The target is the ribosomal processing cysteine protease Prp from Tissierellia, possibly a single domain of it.

Target, numbered from its first residue: MTDIYIFKKKDLYYGFEMDGHADFSKENDILCASLSILSMNTPNSIEKICSIDSKDLNLEVRDGYLKMMIDIEKFDETKIRDIQTIIKTFEVGIISLKEVYNKYIEIYYKEV

Starting antibody Fv, each chain numbered sequentially from its own first residue: VH: EVQLVQSGGDLVQPGGSLRLSCAVSGFTISSYIMTWVRQAPGRGLEWVSLIKRSGGTNYADSVKGRFTISRDNSKNTLYLQMNSLRVEDTAVYYCARSETPEPFDRSFAYWGQGTLVTVSS VL: DIQMTQSPSALSASVGDRVTITCQASQDIFFELNWYQQKPGKAPKLLIYDADKLQTGVPSRFSGGGSGTDFTFTISSLQPEDIATYYCHQYFSRVLTFGQGTKVELK

Predicted starting complex, target first:
């Protein structure tokens, strides 16, 4: 079971947390790889595309775990919009993956 | 009425094993986050492990690979299996439940009475 | 792991005094911090959650504040029953950590 939390306040996305994808045993290498790339590509894209300093991502990476949380309000409107697009792209990917792997993925929304 | 009743504390030798139990009543154990927190004599609180509503588990680095948190939903009971025990594992162990059934709630409002584990030669 | 540093380690105060305890996180934990009270031989009791929210049934003389890395816990008017050790606890990280504790004693 992989638990995914998407952090929101009103309509603004602040980040996400993904926990438990390393708990998949057996032949679910495709699911593990898919979750790994969807999750890691998000902070990498924000850093490289939005030119956000890596320290501002508040990133925690552990085996089977990834958390990113950004204080959105400290950035200008252009950066906020781009960050929103990238996090929403992650959300779209996770929802699509859950449609295929519904018994292995739970998605929660946490008000921040 | 929410109750958490602990048992299984004992004196064990280094390298030994012990299983702690936390029998709960007044709620369904699988609907909440459950945790173990320990306190060495004269020391502060230290988080040990938790089990999420989904059944996913998290561990402190100091116990990972040696301790296993689990639950038996049919017995409404939380367990901590402790293997390869060390002297520094000597503590009072508490089980606790999150305040709400929210899947992200790490605010532990309900606590067991504690049970002493002593690891000594 | 996120280190939580409480100040002071111990304090003495008189009944009616305002008591303030601080907790500093080694990184930004936003608002994800709780305060617990523990009396000798007893389990911890949750007082404050999400940095500043009062738990149901907790007297209003207790309050919490702060965000980011710097947090405060206040007893507005110390009562004899408030003699205890107080702990901050962060849950931002997958690995939960407590502060080292602050022992509050009567002067």

Every structure and outcome below is computed: a forecast of how binding changes, not a measurement of it.

The starting antibody is the first current lead. In CDR-L1, VL Phe30 lies against the target's Asn58, Met69, Ile70 and Asp71. What happens with the substitution VL Phe30→Met? It is computed to be unfavorable, so the starting antibody remains the current lead. Met30 keeps only the target's Met69, although VL Asp28 now rests against Asn58. The likely reason is lost coverage: a slim, flexible chain spreads over less of this patch than the phenyl ring does.

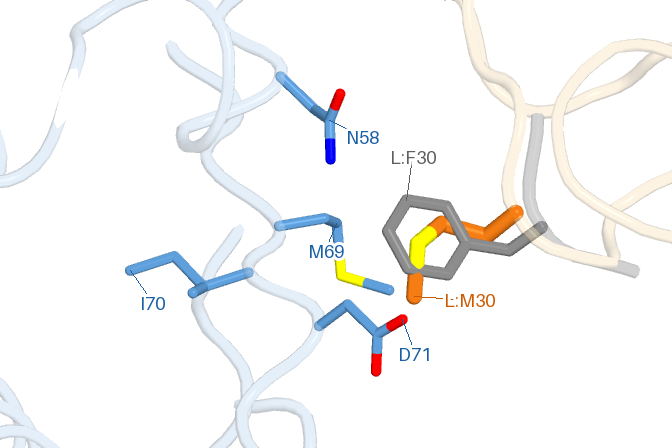
VL Phe30→Met, with the old side chain in gray, the new one in orange and target residues Asn58, Met69, Ile70 and Asp71 in blue. The close-ups each come from a single predicted structure, whose polar contacts are dashed; some don't hold up in repeat predictions, and the text doesn't count them.

In CDR-H3, VH Pro103 touches the target's Tyr108 and makes a backbone hydrogen bond to Tyr5. How does the current lead respond to VH Pro103→Phe? The substitution underperforms in silico by a wide margin and is not kept. The model gives Phe103 no reliable position, so its contacts cannot be read. One possible reason is size, since a large ring may not fit where the compact proline sat.

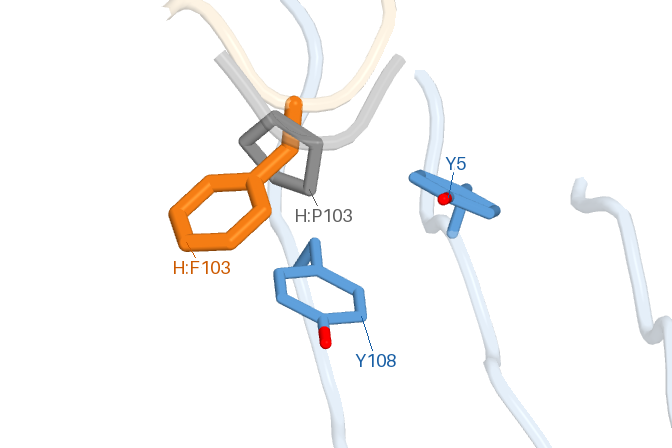
VH Pro103→Phe, shown with target residues Tyr5 and Tyr108.

The next step pairs VH Ser54→Leu in CDR-H2 with VL Phe30→Tyr in CDR-L1. Ser54 hydrogen-bonds to the target's Asp3, and Phe30 covers the Asn58, Met69, Ile70 and Asp71 patch as before. What does the pair do? It is computed to be strongly unfavorable, and the current lead stands. Neither new side chain is placed with confidence, and the step cannot say which one costs more. Leucine does lack the hydroxyl that could hydrogen-bond to an acid, which may contribute.

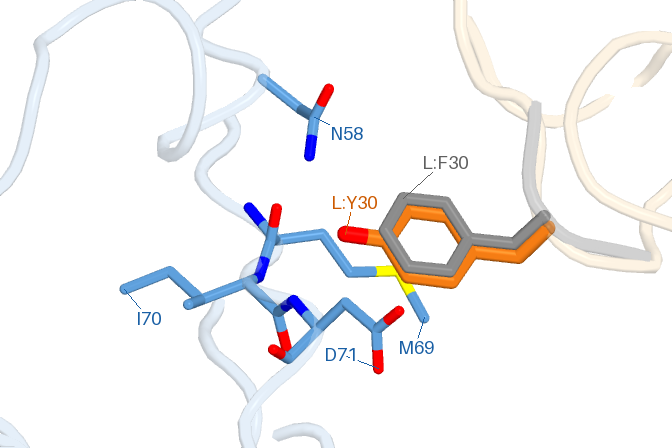
VL Phe30→Tyr laid onto the earlier design's pose, with target residues Asn58, Met69, Ile70 and Asp71.

Now two neighbors in CDR-L1 change together: VL Phe30→Leu and VL Phe31→Leu. Phe30 has its four-residue patch, while Phe31 touches the target's Val112. Can leucine stand in for both rings? The pair underperforms in silico, and the current lead is unchanged. Leu30 holds on to Met69 alone, Leu31 has no steady contact with the target, and VL Phe92 also loses its touch on Met69. Smaller side chains probably leave more of the surface uncovered, but the two effects are not separated.

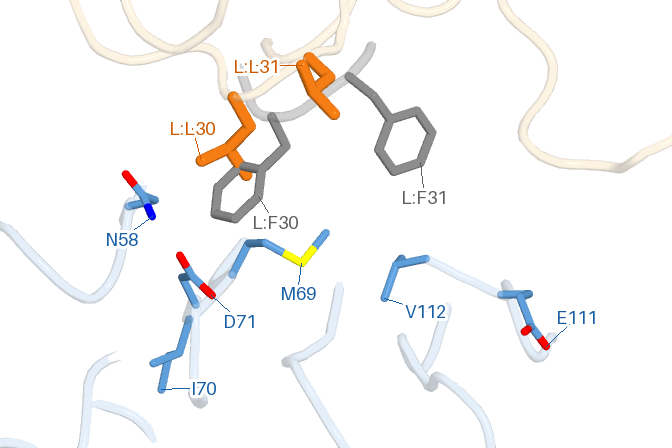
VL Phe30→Leu and VL Phe31→Leu, with target residues Asn58, Met69, Ile70, Asp71, Glu111 and Val112.

What if VL Phe30→Arg is combined with VL Arg94→Met? In CDR-L3, Arg94 forms a salt bridge with the target's Asp19, lies along Arg62 and Tyr65, and hydrogen-bonds to the backbone of Asp63; its own backbone bonds to Glu60. Phe30 still covers its patch. The pair is computed to be far less favorable than the current lead, which carries on. Neither new side chain has a dependable modelled position. Methionine cannot replace arginine's charge near Asp19, a plausible part of the loss, though the share due to Arg30 is unknown.

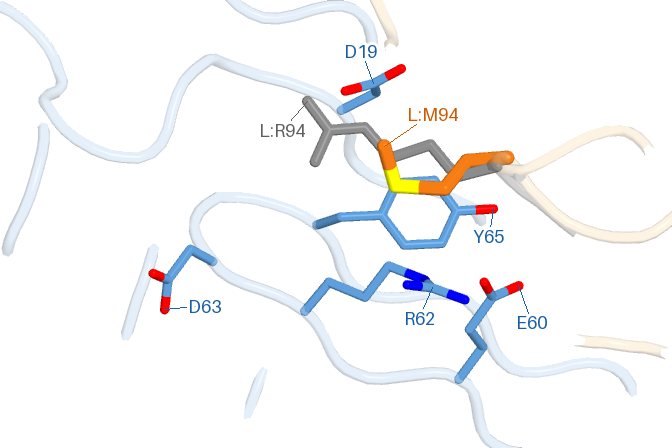
VL Arg94→Met, with target residues Asp19, Glu60, Arg62, Asp63 and Tyr65.

In CDR-L1, VL Glu32 forms salt bridges with two target lysines, Lys67 and Lys110. What does VL Glu32→Gln do, given that it keeps the size but removes the charge? On its own, this substitution underperforms in silico by a large margin, and the current lead remains. Gln32 has only marginal contact with the two lysines. The likely reason is that the charge pairing goes and nothing comparable replaces it.

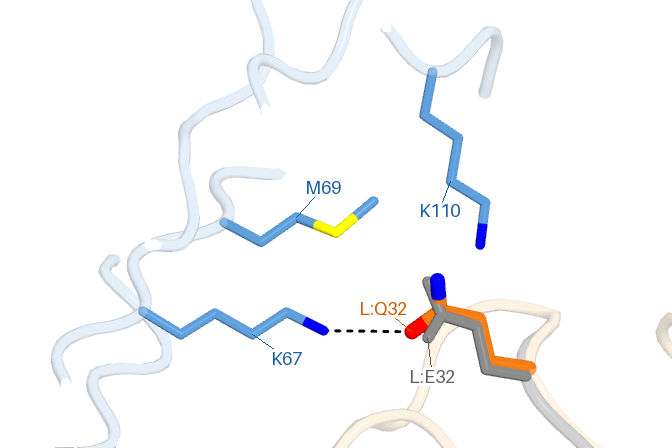
VL Glu32→Gln, shown with target residues Lys67, Met69 and Lys110.

VH Phe104, in CDR-H3, rests on the target's Tyr5 and Lys110. What changes with VH Phe104→Tyr, which adds a single hydroxyl? The substitution is computed to be favorable and becomes the current lead. Tyr104 keeps both contacts, reaches Phe7, and hydrogen-bonds to the target's Glu17 and Lys67. Elsewhere, VH Asp61 gains a salt bridge with Arg62, while VL Glu32 loses its salt bridge with Lys110. Tyrosine probably helps because it keeps the aromatic ring and adds a polar group among charged neighbors.

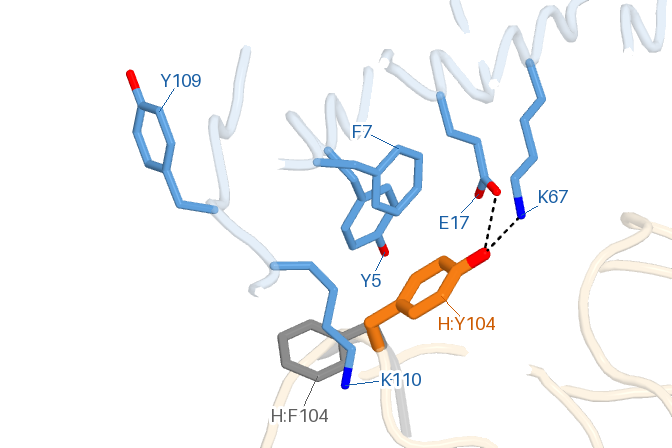
VH Phe104→Tyr, with target residues Tyr5, Phe7, Glu17, Lys67, Tyr109 and Lys110.

How much rides on two large side chains? The next step cuts both back, with VH Tyr104→Ala and VL Arg94→Ala. Tyr104 has the contacts just described, and Arg94 still pairs with the target's Asp19 and lies along Arg62 and Tyr65. Together they are computed to be strongly unfavorable, so the current lead keeps its place. Ala104 touches only Tyr5; Ala94 keeps Tyr65 and the backbone bond to Glu60. VH Lys52 and VH Ser54 both lose their bonds to Asp3, and a new salt bridge from VH Arg106 to Asp19 does not offset the damage. Alanine is simply too small to make most of these contacts, but the pair hides each one's share.

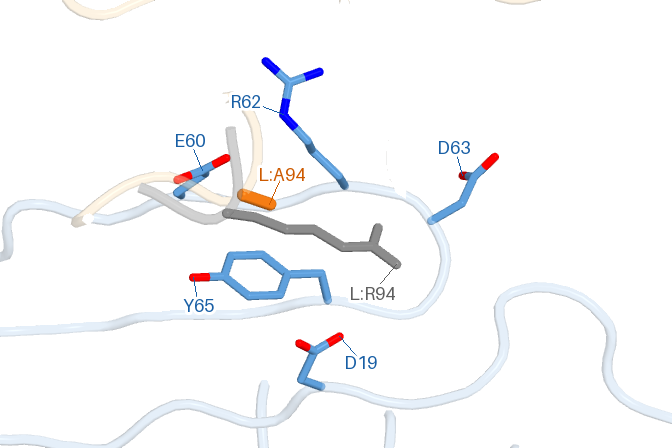
VL Arg94→Ala, with target residues Asp19, Glu60, Arg62, Asp63 and Tyr65.

What follows if VH Tyr104→Phe removes the hydroxyl again, alongside VL Phe30→Thr? At stake are Tyr104's hydrogen bonds to the target's Glu17 and Lys67 and Phe30's hold on its patch. The pair falls far short of the current lead in silico and is dropped. Phe104 returns to Tyr5 and Lys110 only, and Thr30 reaches just Met69. The VH Pro103 backbone bond to Tyr5 and the VL Glu32 salt bridge with Lys110 reappear, yet the prediction stays poor. The earlier single change already favors tyrosine over phenylalanine; small Thr30 may add to the loss.

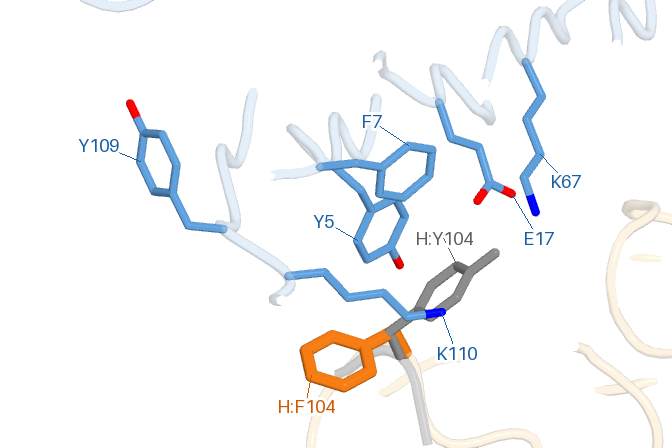
VH Tyr104→Phe, with target residues Tyr5, Phe7, Glu17, Lys67, Tyr109 and Lys110.

Can the charge at CDR-L3 be reversed? VL Arg94→Asp tests this alone, replacing the partner of the target's Asp19 with another acid. It is computed to be far worse than the current lead, which is retained. Asp94 does form a salt bridge with the target's Arg62 and still touches Tyr65, but it also sits close to Asp19, negative beside negative. VH Asp61 and VL Asp1 both lose their salt bridges with Arg62. Repulsion from Asp19 is a likely part of the cost.

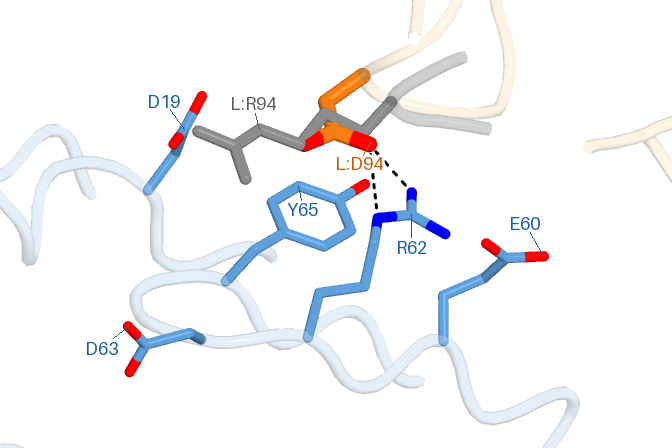
VL Arg94→Asp, with target residues Asp19, Glu60, Arg62, Asp63 and Tyr65.

Next come VH Ser54→Thr and VL Phe92→Leu. Ser54 hydrogen-bonds to the target's Asp3; Phe92, in CDR-L3, lies against Lys67 and Met69 and bonds to Lys67 through its backbone. Are these milder exchanges tolerated? In silico the pair underperforms heavily, leaving the current lead as it was. Neither residue gets a trustworthy modelled position, so the contacts do not explain the result. Threonine even keeps the hydroxyl, so a hydroxyl at position 54 is at least not enough to rescue this pair.

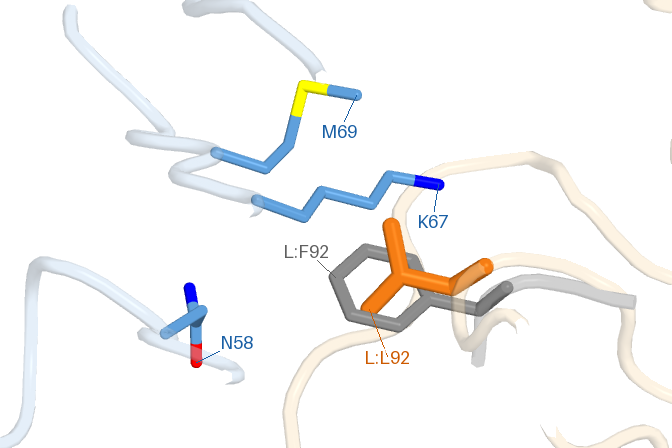
VL Phe92→Leu, with target residues Asn58, Lys67 and Met69.

VL Phe30→Tyr returns, now with VL Ser93→Thr in CDR-L3. Phe30 covers the same four target residues, and Ser93 hydrogen-bonds to Glu60. Does the new pairing fare differently? It is computed to be unfavorable, and the current lead holds. Tyr30 touches only Met69. Thr93 lies against Glu60 and Tyr65 without the hydrogen bond, and VL Arg94 loses its backbone bond to Glu60. Thinner contact at both sites may explain the drop, though the step cannot divide it between them.

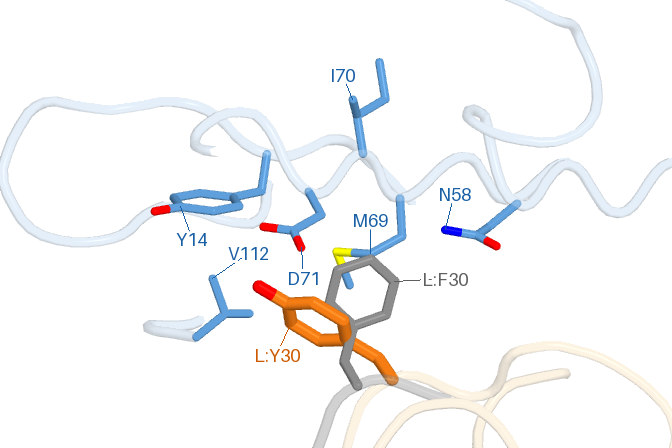
VL Phe30→Tyr, with target residues Tyr14, Asn58, Met69, Ile70, Asp71 and Val112.

What if VH Tyr104→Trp enlarges the ring while VL Phe31→Gly removes one? Tyr104 touches the target's Tyr5, Phe7 and Lys110 and hydrogen-bonds to Glu17 and Lys67; Phe31 touches only Val112. This pair outperforms in silico and becomes the current lead. Trp104 lies against Tyr5, Tyr108, Tyr109 and Lys110, giving up Phe7 and both hydrogen bonds. Gly31 has no steady contact. VL Glu32 regains Lys110, and VH Asp61 loses Arg62. The broad indole may suit the tyrosines, but which substitution brings the gain is unresolved.

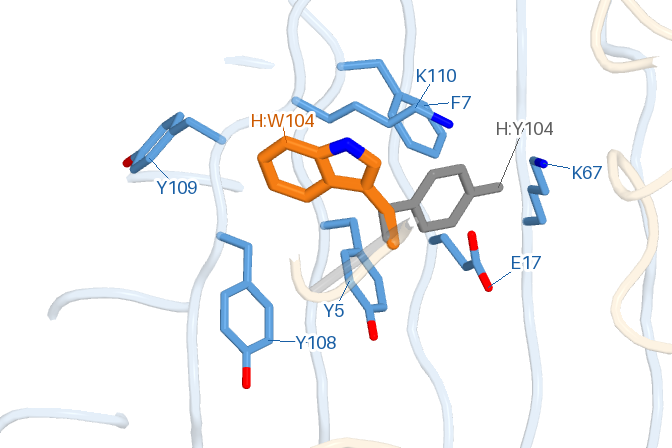
VH Tyr104→Trp, with target residues Tyr5, Phe7, Glu17, Lys67, Tyr108, Tyr109 and Lys110.

VL Val95, in CDR-L3, rests against the target's Arg62. What does VL Val95→Arg do there? Alone, it is computed to be strongly unfavorable, so the current lead goes forward unchanged. Arg95 still touches Arg62, and VL Arg94 gains a hydrogen bond to the backbone of Asp63. The probable problem is two positive charges held close together.

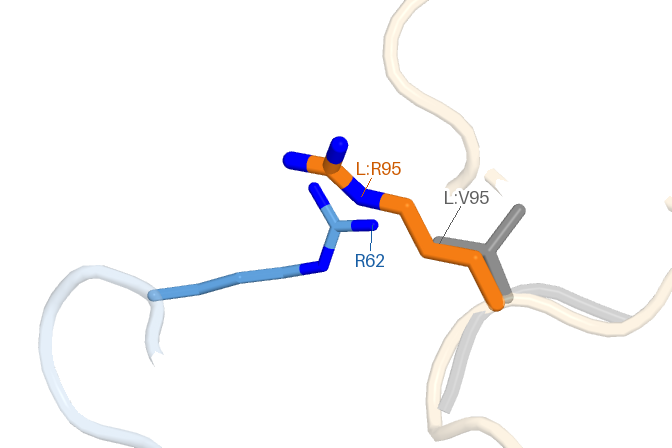
VL Val95→Arg, shown with target residue Arg62.

Finally, VH Trp104→Tyr is joined by VL Glu32→Met. Trp104 lies over the target's Tyr5, Tyr108, Tyr109 and Lys110, and Glu32 forms a salt bridge with Lys110. Is this exchange worth making? The pair outperforms in silico and becomes the current lead. Tyr104 recovers Phe7 and the hydrogen bonds to Glu17 and Lys67, and Met32 settles against Phe7. VH Asp61 regains its salt bridge with Arg62, though VL Asp28 now sits near Asp71, like charge by like. Met32 offers a greasy contact that Gln32 did not, a possible reason for their different fates, but its effect is not isolated.

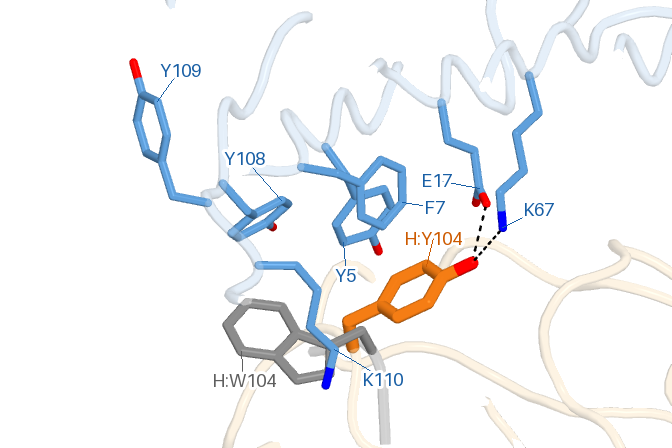
VH Trp104→Tyr, with target residues Tyr5, Phe7, Glu17, Lys67, Tyr108, Tyr109 and Lys110.

This last lead is the best design overall, computed to be far more favorable than the starting antibody. It carries VH Tyr104, VL Gly31 and VL Met32: VH: EVQLVQSGGDLVQPGGSLRLSCAVSGFTISSYIMTWVRQAPGRGLEWVSLIKRSGGTNYADSVKGRFTISRDNSKNTLYLQMNSLRVEDTAVYYCARSETPEPYDRSFAYWGQGTLVTVSS VL: DIQMTQSPSALSASVGDRVTITCQASQDIFGMLNWYQQKPGKAPKLLIYDADKLQTGVPSRFSGGGSGTDFTFTISSLQPEDIATYYCHQYFSRVLTFGQGTKVELK

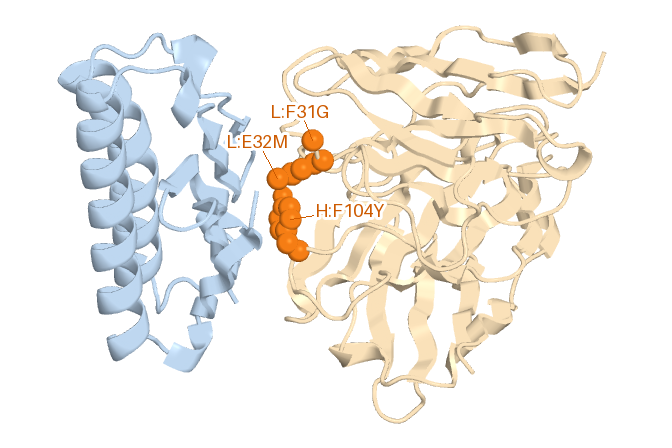
The whole final complex, with the target in pale blue, the binder in pale orange and the side chains that differ from the start as orange spheres.

So what does this target want from a binder? The predictions favor a large aromatic at VH 104, over the target's Tyr5 and Lys110. Tyrosine beats phenylalanine in a direct comparison; tyrosine against tryptophan is undecided, because other residues changed too. They favor phenylalanine at VL 30, where methionine alone is worse and every pair replacing it also loses. VL 94 wants a long, positively charged side chain near Asp19, Glu60 and Tyr65, and aspartate there is a poor choice. VL 95 suits a small, uncharged residue beside Arg62, not a second arginine. VH 103 is best left as proline.

Other lessons are softer. VL 32 loses badly with glutamine, yet accepts methionine alongside VH Tyr104. VL 31 can apparently give up its ring. VH Ser54, VL Phe92 and VL Ser93 look worth keeping, though their replacements were tried only in pairs. VH Lys52 and Asn58, which meet the target's acidic Asp3 and Asp19, were never varied, so their importance is inferred from contacts alone. Above all, the predictions advise against placing like charges together, or trading a broad or charged contact for a side chain that offers nothing in return.